Target, a nucleotidyltransferase domain-containing protein from Desulfovibrionales: MDTQEALALARDYVYRVKQILDYDSAYLFGSYAAGHQDQYSDVDIGIIVSETDENYLNLMKNLYRIRRELDVRIEPHLYIQGHDPLDFAEYVVKSGIRL

Starting antibody Fv, with VH residues prefixed H:, VL residues prefixed L:, and each chain numbered sequentially: VH: EVQLVQSGAEVKKPGASVKVSCKASGYTSTYGFIYWVRQAPGQGLEWIGEIALHNLSTNFNEKFKSRATLTVDTSTSTAYLELSSLRSEDTAVYYCARGLYLRYWGQGTLVTVSS VL: DIQMTQSPSSLSASVGDRVTITCKASQNIYKKLAWFQQKPGKAPKGLIYSASSLRSGVPSRFSGSGSGTDFTLTISSLQPEDFATYYCQQSESTPYTFGQGTKVEIK

The two are predicted to dock like this:
């Protein structure tokens, strides 16, 4: 799978996610975004949301359900602003490809 | 709680260099960035550049690229902006900032350049 | 570079007034816009991020809207502590430029 195919898959994934989660932004990051992918690489998708009262584990459960329905190579990452002690969302936003 | 504490005010002559420090406390960041912004007296905010904590790569406003250097000392959690070949128009308050959408700001460092 | 143009450059208002400040980007920045408040001698303080998301601890009388190139900060009922200068900033592409600022003064 090349970067263009990964982008198309990632955009389909986040479109489906948007139906159940009002995220601020989403990015393809990791090996596919950097052009260092191989046939075993995950499609890393970062989803950034504003601070929320929703249960993190319940949100992740839904993200993994949509992943299973679409393509198991997708690896979803949920970043809740205010709960990101390593500032990983900042890295994802700056290094990733906007979806 | 995140705090950014900057070094004290500086008075410099044209042609000199200045090095402003920004010490972070209250957290450890692996993937964050340190941003630098300045504000001349009575003027607006001007973005200078950034340094990534995970790999120390930098990005600059082209206006400053030839004269500005950004570094980080991880052992002291301190970032530095060095600006060389100072001119009178470099007189400004220099801020460091952190976080997505510049969530945290230092208190500012006044640099005055006069002959 | 993406230019950010604020309107107005200054305004005079009374306590209780509704205040609207606009910010226009020279190209699409999606929702990558933040609003800051700055009082004399102080560092800027973040109010709004992602165009419309209110930072924790910021009063609900502040709101942001817009996407693409046209953005608005609204103060629904101006308070004495809101007399300050307001800046927008884009973070779509470096350099992350600011608007020129809007000074809100007491009438």
């Amino acid at each position: 799978m090349d970067t263009q195919e990964a982008l198309a898959l990632a955009r389909d994934y986040v479109y489906r996610v948007k139906q159940i989660l009002d995220y601020d932004s989403a990015y393809l990051f990791g090996s596919y975004a950097a052009g260092h992918q191989d046939q075993y690489s995950d499609v890393d998708i970062g989803i950034i949301v504003s601070e929320t009262d929703e249960n993190y584990l319940n949100l992740m459960k839904n993200l993994y359900r949509i992943r299973r329905e679409l393509d198991v190579r997708i690896e979803p990452h949920l970043y809740i602003q205010g709960h990101d002690p390593l500032d990983f969302a900042e890295y994802v936003v700056k290094s990733g490809i906007r979806l | 709680e995140v705090q950014l504490v900057q070094s004290g005010a500086e008075v410099k002559k044209p042609g000199a260099s200045v090095k402003v420090s920004c010490k972070a406390s209250g957290y450890t960041s692996t993937y964050g960035f340190i941003y630098w912004v300045r504000q001349a007296p009575g003027q607006g905010l001007e973005w200078i550049g950034e340094i990534a904590l995970h790999n120390l790569s930098t990005n600059f406003n082209e206006k400053f690229k030839s004269r500005a250097t950004l570094t980080v000392d991880t052992s002291t959690s301190t970032a530095y902006l060095e600006l060389s070949s100072l001119r009178s128009e470099d007189t400004a308050v220099y801020y460091c900032a952190r976080g997505l959408y510049l969530r945290y700001w230092g208190q500012g460092t006044l640099v005055t350049v006069s002959s | 570079d993406i230019q950010m143009t604020q309107s107005p450059s200054s305004l005079s208002a009374s306590v209780g007034d509704r205040v609207t400040i606009t910010c226009k980007a020279s190209q699409n920045i999606y929702k990558k816009l933040a609003w800051f408040q700055q009082k004399p001698g102080k560092a800027p303080k973040g109010l709004i991020y992602s165009a419309s998301s209110l930072r924790s601890g910021v009063p609900s009388r502040f709101s942001g809207s817009g996407s693409g190139t046209d953005f608005t900060l609204t103060i629904s009922s101006l308070q004495p502590e809101d007399f300050a200068t307001y800046y927008c900033q884009q973070s779509e592409s470096t350099p992350y430029t600011f608007g020129q600022g809007t000074k809100v003064e007491i009438k």

Both the complexes described here and the verdicts on binding come from computer modelling, not from laboratory measurement.

Problem: The first baseline is the starting antibody. H:His54 lies in CDR-H2, where it packs against target Tyr91. The trial makes one substitution, H:His54Phe. How does swapping one aromatic ring for another affect predicted binding?

Solution: Hardly at all. The variant scores level with the baseline, which stays as it was. H:Phe54 still packs against target Tyr91, and L:Ser50 now packs against target Asp24. A likely reason is that either flat ring can stack its surface on a tyrosine, so the exchange changes little.

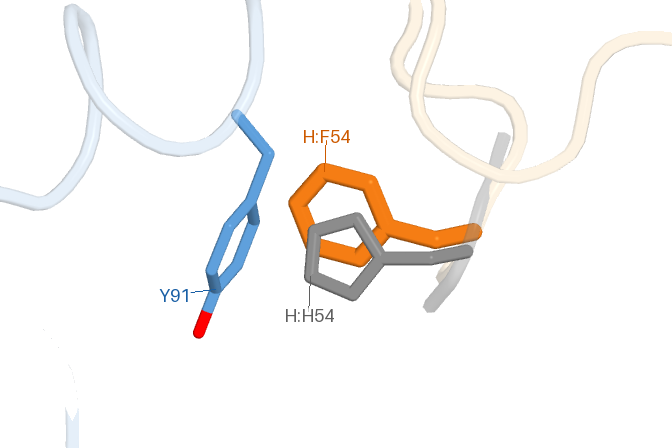
H:His54Phe beside target Tyr91, with the old side chain in gray, the new one in orange and the target in blue. The close-ups each come from a single predicted structure, whose polar contacts are dashed; the text goes by what most predictions agree on, which may be fewer bonds.

Problem: H:Ser29, in CDR-H1, hydrogen-bonds to target Asp87. The substitution is H:Ser29His, which puts a larger ring in place of a small hydroxyl side chain. What becomes of the contact, and of the score?

Solution: The change is tolerated, with a predicted affinity about equal to the baseline's, and the baseline is kept. H:His29 makes only slight contact with target Leu86, but the neighbouring H:Thr30 picks up a hydrogen bond to target Asp87. One polar contact seems to stand in for the other, which may explain the near tie.

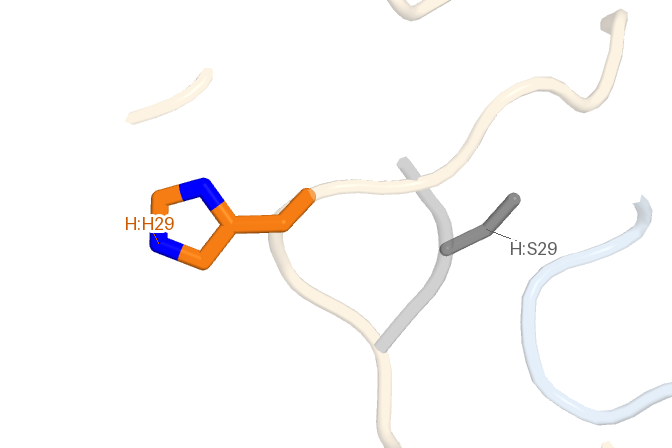
H:Ser29His, with the old binder laid onto the new pose; no target residue is close enough to be drawn.

Problem: Two heavy-chain substitutions are made together, H:Thr28Ile/H:Arg103Tyr. H:Thr28 in CDR-H1 lightly touches target Pro85 and Leu86, while H:Arg103 in CDR-H3 grazes target Gly82. Both old contacts are small. Is the pair an improvement?

Solution: It is inferior by the score, and the baseline stands. The variant has no reliable modelled pose, so its new contacts cannot be read. Nothing in the old contacts explains the loss, and the trial cannot say which of the two substitutions is responsible.

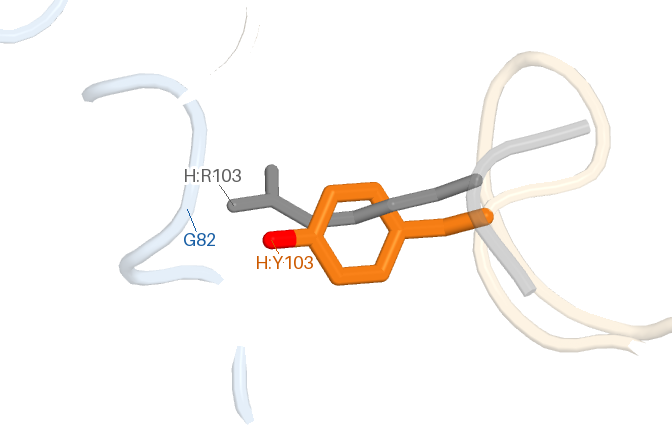
H:Arg103Tyr near target Gly82.

Problem: Now three substitutions come together, H:Thr28Trp/H:Thr30Val/H:Glu50Asp. The two threonines, both in CDR-H1, have light contact with target Leu86, and H:Thr28 also meets target Pro85. H:Glu50, in CDR-H2, forms a salt bridge with target Lys94. Aspartate keeps the negative charge on a shorter side chain. Does the set help?

Solution: Predicted binding is weaker than the baseline's, so none of the three is adopted. The model does not settle on a trustworthy pose. Aspartate's shorter reach may strain the salt bridge to target Lys94, but the other two changes could equally be at fault.

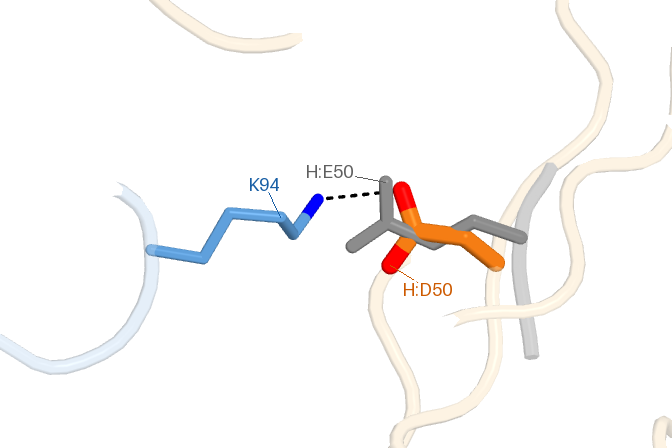
H:Glu50Asp near target Lys94.

Problem: The next trial is H:Gly32Leu/H:Arg98Lys/L:Ser50Gly. H:Gly32, in CDR-H1, sits lightly against target Leu86, Asp87 and Glu90. H:Arg98, in CDR-H3, has no steady contact with the target. L:Ser50, in CDR-L2, just meets target Asp24. What does the combination do?

Solution: It is predicted to be strongly damaging, and the baseline is unchanged. No dependable pose comes with the result. Leucine is much bulkier than glycine and may crowd the surface around target Asp87 and Glu90, though the trial does not separate it from its two companions.

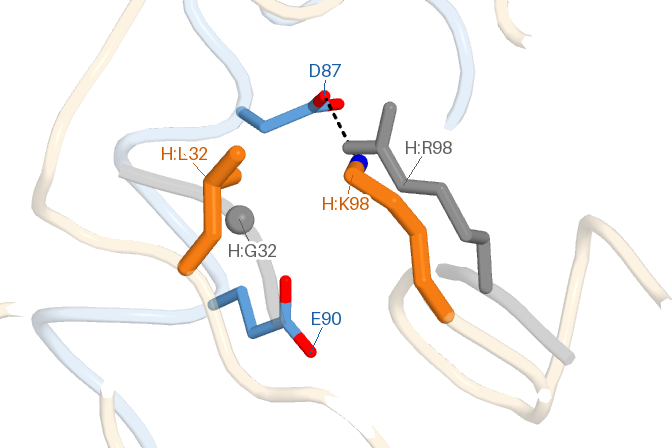
H:Gly32Leu and H:Arg98Lys, with target Asp87 and Glu90.

Problem: Consider H:Tyr31Lys/H:Gly99Ser/L:Tyr49Phe. H:Tyr31, in CDR-H1, packs on target Phe88 and Tyr91, and its backbone hydrogen-bonds to the backbone of target Leu86. H:Gly99, in CDR-H3, lies lightly against target Glu90. L:Tyr49, a framework residue, packs on target Gln81. Does the trio gain or lose?

Solution: It scores far below the baseline, which is retained. The new contacts are too uncertain to describe. Lysine gives up the aromatic surface that faces target Phe88 and Tyr91, a plausible source of loss, but the share owed to each substitution remains unknown.

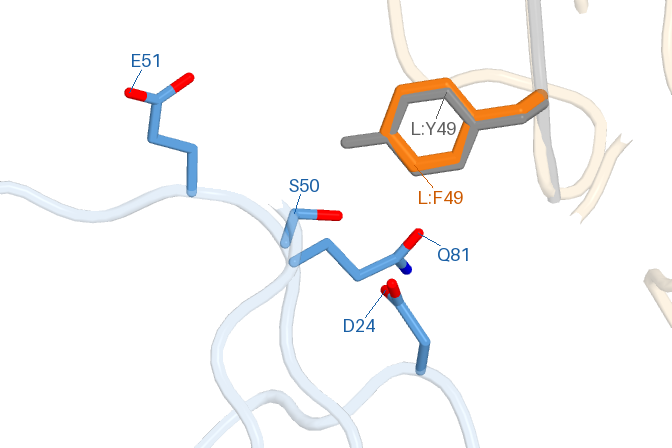
L:Tyr49Phe laid onto the earlier design's pose, with target Asp24, Ser50, Glu51 and Gln81.

Problem: L:Lys32, in CDR-L1, packs on target Tyr27. The single substitution L:Lys32Arg keeps the positive charge but changes the group that carries it. Target Arg98, also positive, is nearby. Which is preferred, lysine or arginine?

Solution: Arginine is predicted to be advantageous, a plain improvement, and L:Lys32Arg enters the baseline. L:Arg32 packs on target Val93, despite the like charge of target Arg98 close by. Elsewhere, L:Ser50 gains hydrogen bonds to target Asp24 and Gln81, and L:Glu92 forms a salt bridge with target Arg98. These added polar contacts probably outweigh the unfavourable pairing of positive charges.

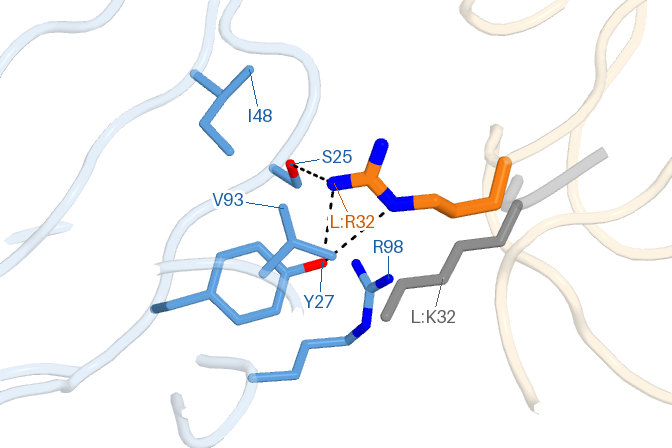
L:Lys32Arg, with target Ser25, Tyr27, Ile48, Val93 and Arg98.

Problem: With L:Arg32 in place, the trial is H:Gly99Tyr/L:Tyr49Arg/L:Ser50Tyr. H:Gly99 lightly touches target Glu90. L:Tyr49 packs on target Ser50 and Gln81 and hydrogen-bonds to the backbone of target Glu51. L:Ser50 hydrogen-bonds to target Asp24 and Gln81. What follows from replacing all three?

Solution: Predicted affinity is much lower, and the baseline does not move. The variant's pose is not firm enough to show new contacts. Two large side chains replace small ones, so crowding is a reasonable suspicion, but it cannot be pinned on any one position.

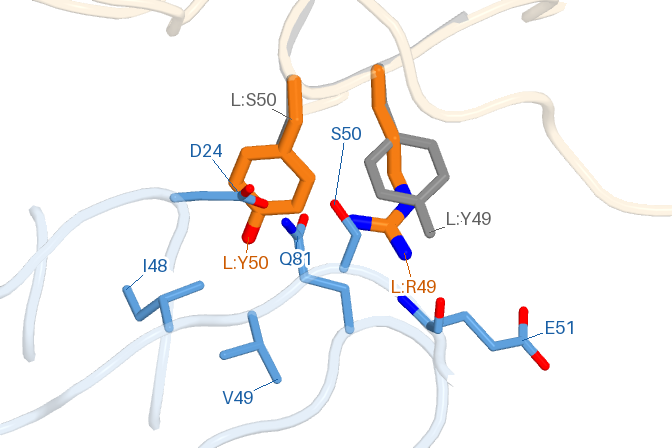
L:Tyr49Arg and L:Ser50Tyr laid onto the earlier design's pose, with target Asp24, Ile48, Val49, Ser50, Glu51 and Gln81.

Problem: L:Tyr30, in CDR-L1, packs its ring against target Arg98. The lone substitution L:Tyr30Thr offers a small polar side chain instead. Can it do the same job?

Solution: Not according to the model, in which the variant is inferior by the score and the baseline holds. L:Thr30 does hydrogen-bond to target Arg98, but the tyrosine's packing is gone, and L:Ser50 loses its hydrogen bond to target Gln81. The broad aromatic surface against arginine seems worth more than the small polar contact that replaces it.

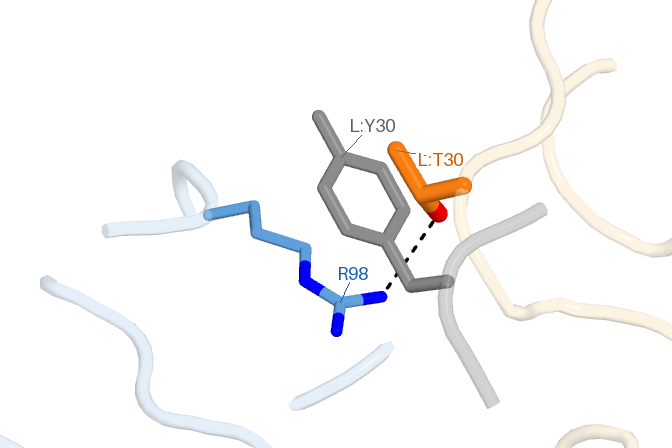
L:Tyr30Thr beside target Arg98.

Problem: Three substitutions arrive together, H:Thr30Ile/H:Asn55Asp/L:Tyr96Gln. H:Thr30 lightly touches target Leu86. H:Asn55, in CDR-H2, has no steady target contact. L:Tyr96, in CDR-L3, hydrogen-bonds to target Lys94. Is the set worth carrying forward?

Solution: Yes, as the combination scores above the baseline, and all three substitutions join it. H:Ile30 now packs on target Leu86, one greasy side chain against another, which may be part of the gain. H:Asp55 still makes no steady contact, and L:Gln96 keeps only a faint touch on target Lys94. The benefit belongs to the set, since no member is tested alone.

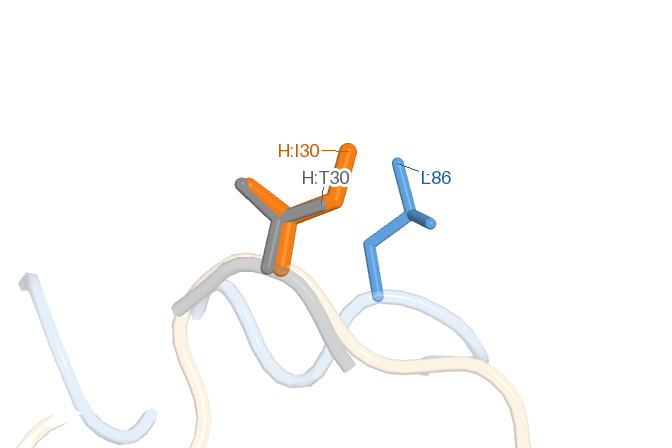
H:Thr30Ile beside target Leu86.

Problem: H:Phe33, in CDR-H1, packs on target Glu90 and Lys94. H:Phe33Ile, made alone, keeps the side chain hydrophobic but removes the ring. Does hydrophobicity suffice here?

Solution: Apparently not. The substitution is predicted to be severely damaging, and the baseline keeps its phenylalanine. The variant's contacts cannot be read with confidence. The likely inference is that the wide, flat face of an aromatic ring covers target Glu90 and Lys94 in a way that a branched aliphatic side chain does not.

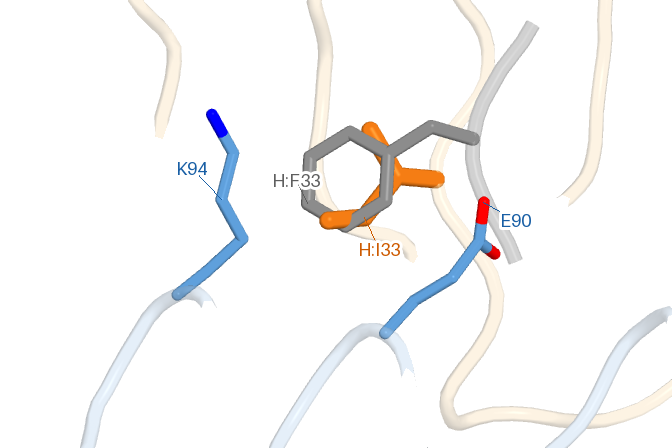
H:Phe33Ile, with target Glu90 and Lys94.

Problem: The same position returns in H:Phe33Trp/H:His54Phe/L:Ser50Asn. H:Phe33 packs on target Glu90 and Lys94, and H:His54 on target Tyr91. L:Ser50 hydrogen-bonds to target Asp24 and Gln81 and packs on target Asp24. Does a larger aromatic, with these partners, do better?

Solution: Predicted binding is weaker, and the baseline remains. H:Trp33 extends its packing to target Tyr91, H:Phe54 still packs there, and H:Leu100 packs on target Val93. L:Asn50 keeps the bond to target Asp24 but only packs on target Gln81. Meanwhile H:Ile30 no longer packs on target Leu86, H:Tyr31 loses its backbone bond to that residue, and L:Tyr49 stops packing on target Ser50. The lost contacts probably outweigh the new ones, whichever substitution causes them.

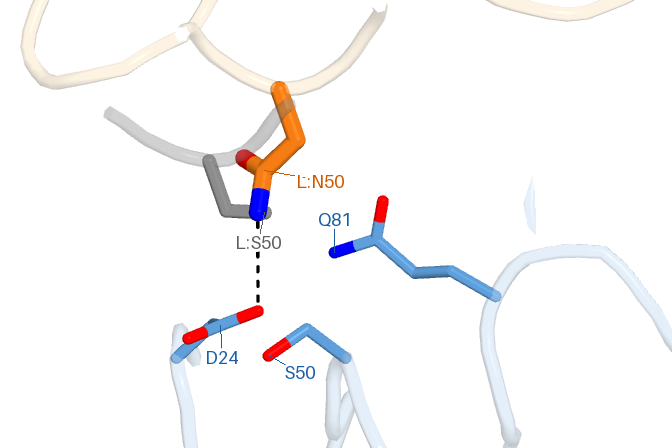
L:Ser50Asn, with target Asp24, Ser50 and Gln81.

Problem: H:His54Phe appears again, now paired as H:Ile34Val/H:His54Phe. H:Ile34, in CDR-H1, makes no steady contact with the target, while H:His54 packs on target Tyr91. What does the pair do?

Solution: The pair is superior by the score, and both substitutions enter the baseline. The listed contacts barely change, since H:Val34 still makes no steady contact and H:Phe54 packs on target Tyr91 as the histidine did. The contacts therefore do not explain the gain. H:His54Phe alone made no real difference in the starting antibody, but that does not prove that H:Ile34Val is responsible here.

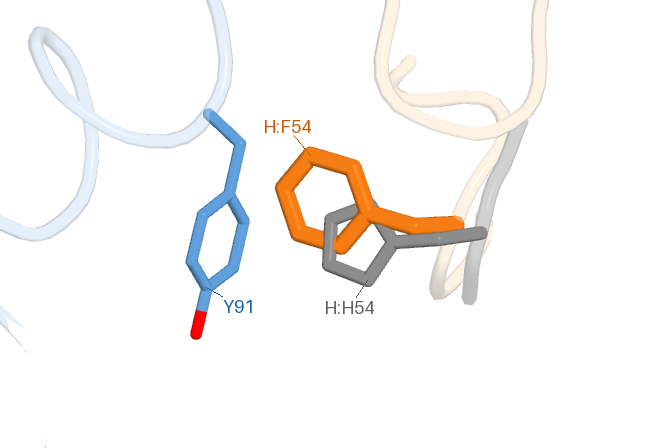
H:His54Phe beside target Tyr91.

Problem: Next comes H:Ser29Ala/L:Tyr49Ser/L:Ser53Asn. H:Ser29 hydrogen-bonds to and packs on target Asp87. L:Tyr49 packs on target Ser50 and Gln81 and bonds to the backbone of target Glu51. L:Ser53, in CDR-L2, hydrogen-bonds to target Ser50. How does the interface respond?

Solution: The trio scores far below the baseline, and none is kept. H:Ala29 packs on target Leu86 and Asp87 but has no hydrogen bond. L:Ser49 bonds to target Gln81, L:Asn53 bonds to target Asp24 and Ser50 and packs on the latter, and the backbone of L:Ser56 bonds to target Glu51. H:Ile30, however, loses its backbone bond to target Leu86. The new polar contacts evidently do not compensate, perhaps because the broad surface of L:Tyr49 is gone, though the changes are not separated.

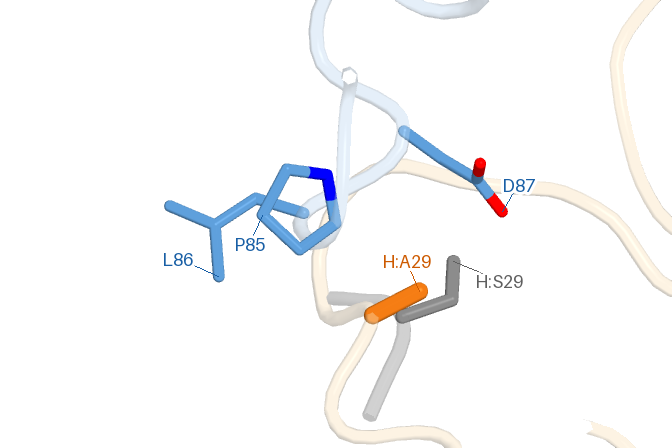
H:Ser29Ala, with target Pro85, Leu86 and Asp87.

Problem: In the current baseline, L:Arg32 hydrogen-bonds to target Ser25 and Tyr27 and packs on target Val93, with the like charge of target Arg98 close by. H:Val34 has no steady target contact. The trial is H:Val34Thr/L:Arg32Tyr. Does removing the positive charge near target Arg98 help?

Solution: The double variant is predicted to be much weaker, so the baseline stays. L:Tyr32 packs on target Ser25 and Arg98 and hydrogen-bonds to target Tyr27 and Arg98, while H:Thr34 still makes no steady contact. The clash of like charges is gone, yet so are the bond to target Ser25 and the packing on target Val93. Those losses may matter, but H:Val34Thr could also contribute.

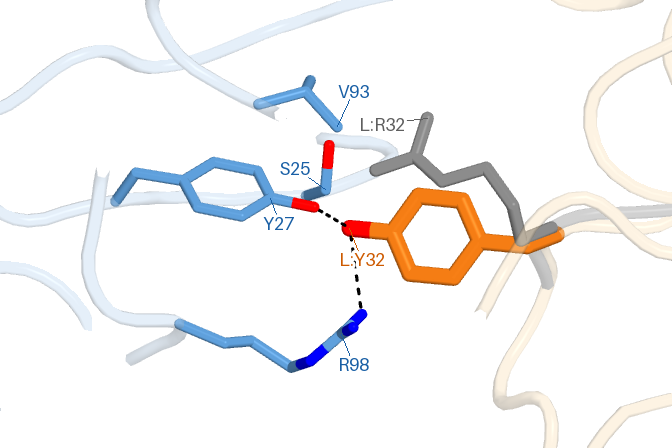
L:Arg32Tyr, with target Ser25, Tyr27, Val93 and Arg98.

Problem: The trial is H:Tyr31Ser/H:Tyr35Thr/L:Arg32Phe. H:Tyr31 packs on target Phe88 and Tyr91 and shares a backbone bond with target Leu86. H:Tyr35, also in CDR-H1, hydrogen-bonds to target Glu90. L:Arg32 keeps the contacts just described. What is the combined effect?

Solution: Predicted affinity is far lower, and all three original residues stay. The modelled pose is too unsure for its contacts to be interpreted. Two aromatic side chains give way to small ones, and L:Phe32 cannot form the side-chain hydrogen bonds that L:Arg32 makes. Any of these losses could weigh on the result, and the trial does not rank them.

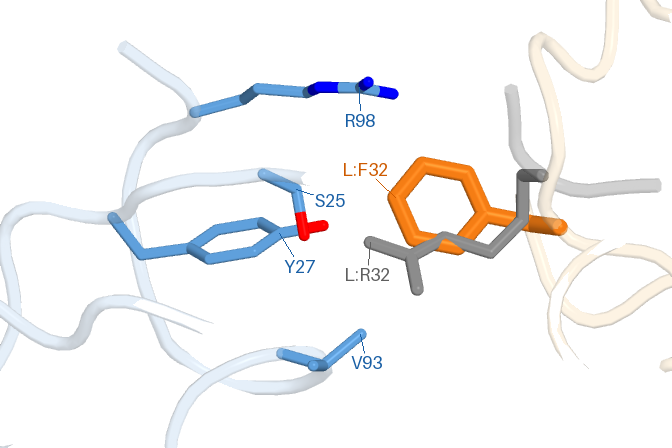
L:Arg32Phe, with target Ser25, Tyr27, Val93 and Arg98.

Problem: H:Ser29Gly/L:Ser50Tyr changes two small serines in opposite directions. H:Ser29 hydrogen-bonds to and packs on target Asp87. L:Ser50 hydrogen-bonds to target Asp24 and Gln81 and packs on target Asp24. Which way does the score go?

Solution: Sharply down, and the baseline is again retained. H:Gly29 makes a backbone-to-backbone hydrogen bond with target Pro85 in place of its contacts with target Asp87. L:Tyr50 packs on target Asp24 and bonds to its backbone, but the bond to target Gln81 is lost. The loss of side-chain polar contacts on both chains is a likely factor, with the two shares unresolved.

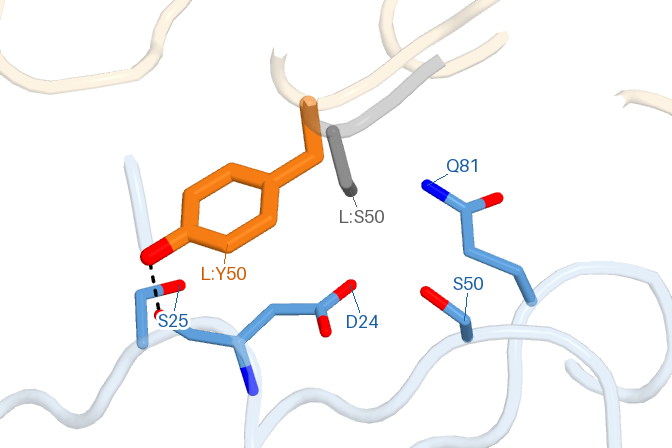
L:Ser50Tyr, with target Asp24, Ser25, Ser50 and Gln81.

Problem: H:Gly32 lies lightly against target Leu86, Asp87 and Glu90. H:Gly32Asp, tested alone, adds a small, negatively charged side chain. Is there a place for it?

Solution: The model says no. The substitution is predicted to be highly damaging, and the baseline is unaltered. No confident contacts can be assigned to H:Asp32. Any side chain takes more room than glycine's hydrogen, and this one also brings negative charge towards two acidic target residues, so both crowding and repulsion are plausible.

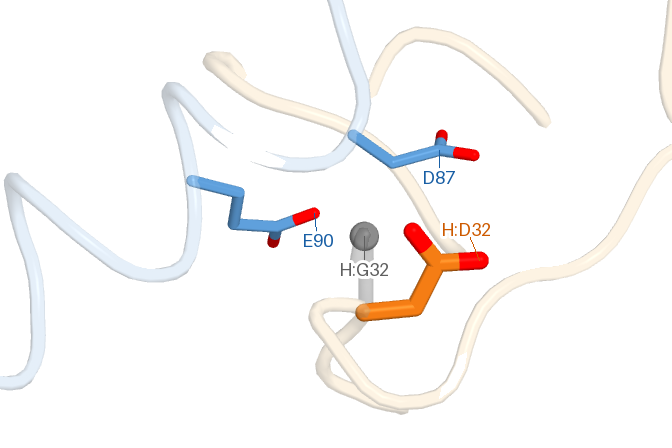
H:Gly32Asp, with target Asp87 and Glu90.

The best design overall is therefore the baseline set by H:Ile34Val/H:His54Phe. It carries H:Thr30Ile, H:Ile34Val, H:His54Phe, H:Asn55Asp, L:Lys32Arg and L:Tyr96Gln, and its predicted binding is far stronger than the starting antibody's: VH: EVQLVQSGAEVKKPGASVKVSCKASGYTSIYGFVYWVRQAPGQGLEWIGEIALFDLSTNFNEKFKSRATLTVDTSTSTAYLELSSLRSEDTAVYYCARGLYLRYWGQGTLVTVSS VL: DIQMTQSPSSLSASVGDRVTITCKASQNIYKRLAWFQQKPGKAPKGLIYSASSLRSGVPSRFSGSGSGTDFTLTISSLQPEDFATYYCQQSESTPQTFGQGTKVEIK

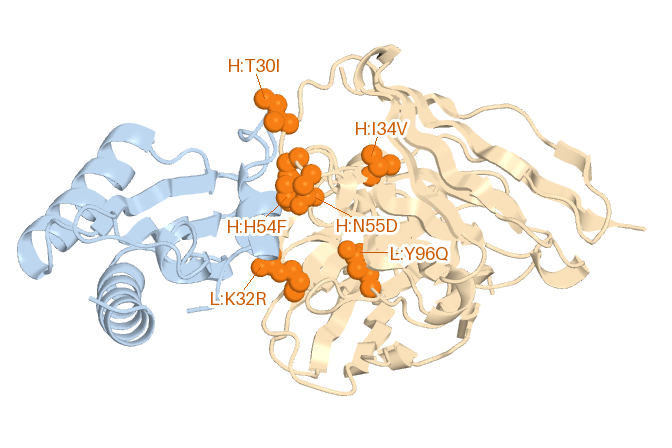
The whole final complex, with the target in pale blue, the binder in pale orange, and the side chains that differ from the start as orange spheres.

What does this target want from a binder? On the heavy chain, the predictions favor an aromatic side chain at H:33 against target Glu90 and Lys94. Isoleucine alone fares far worse there, while tryptophan is tested only in company. An aromatic also suits H:54, facing target Tyr91, where histidine and phenylalanine score alike in the one isolated comparison. H:32 is best left as glycine. More tentatively, the evidence supports tyrosine at H:31 and H:35, glutamate at H:50 to pair with target Lys94, and a hydrophobic residue at H:30 near target Leu86.

On the light chain, arginine at L:32 is clearly preferred to lysine, and tyrosine at L:30 to threonine, each in a direct test. Tyrosine at L:49 and small, polar serine at L:50 also look valuable, but every alternative there was tried alongside other changes. What to avoid is extra bulk or negative charge beside target Asp87 and Glu90, and the loss of aromatic surface at H:33 or L:30. A new hydrogen bond does not guarantee a better prediction when established packing is lost to make it.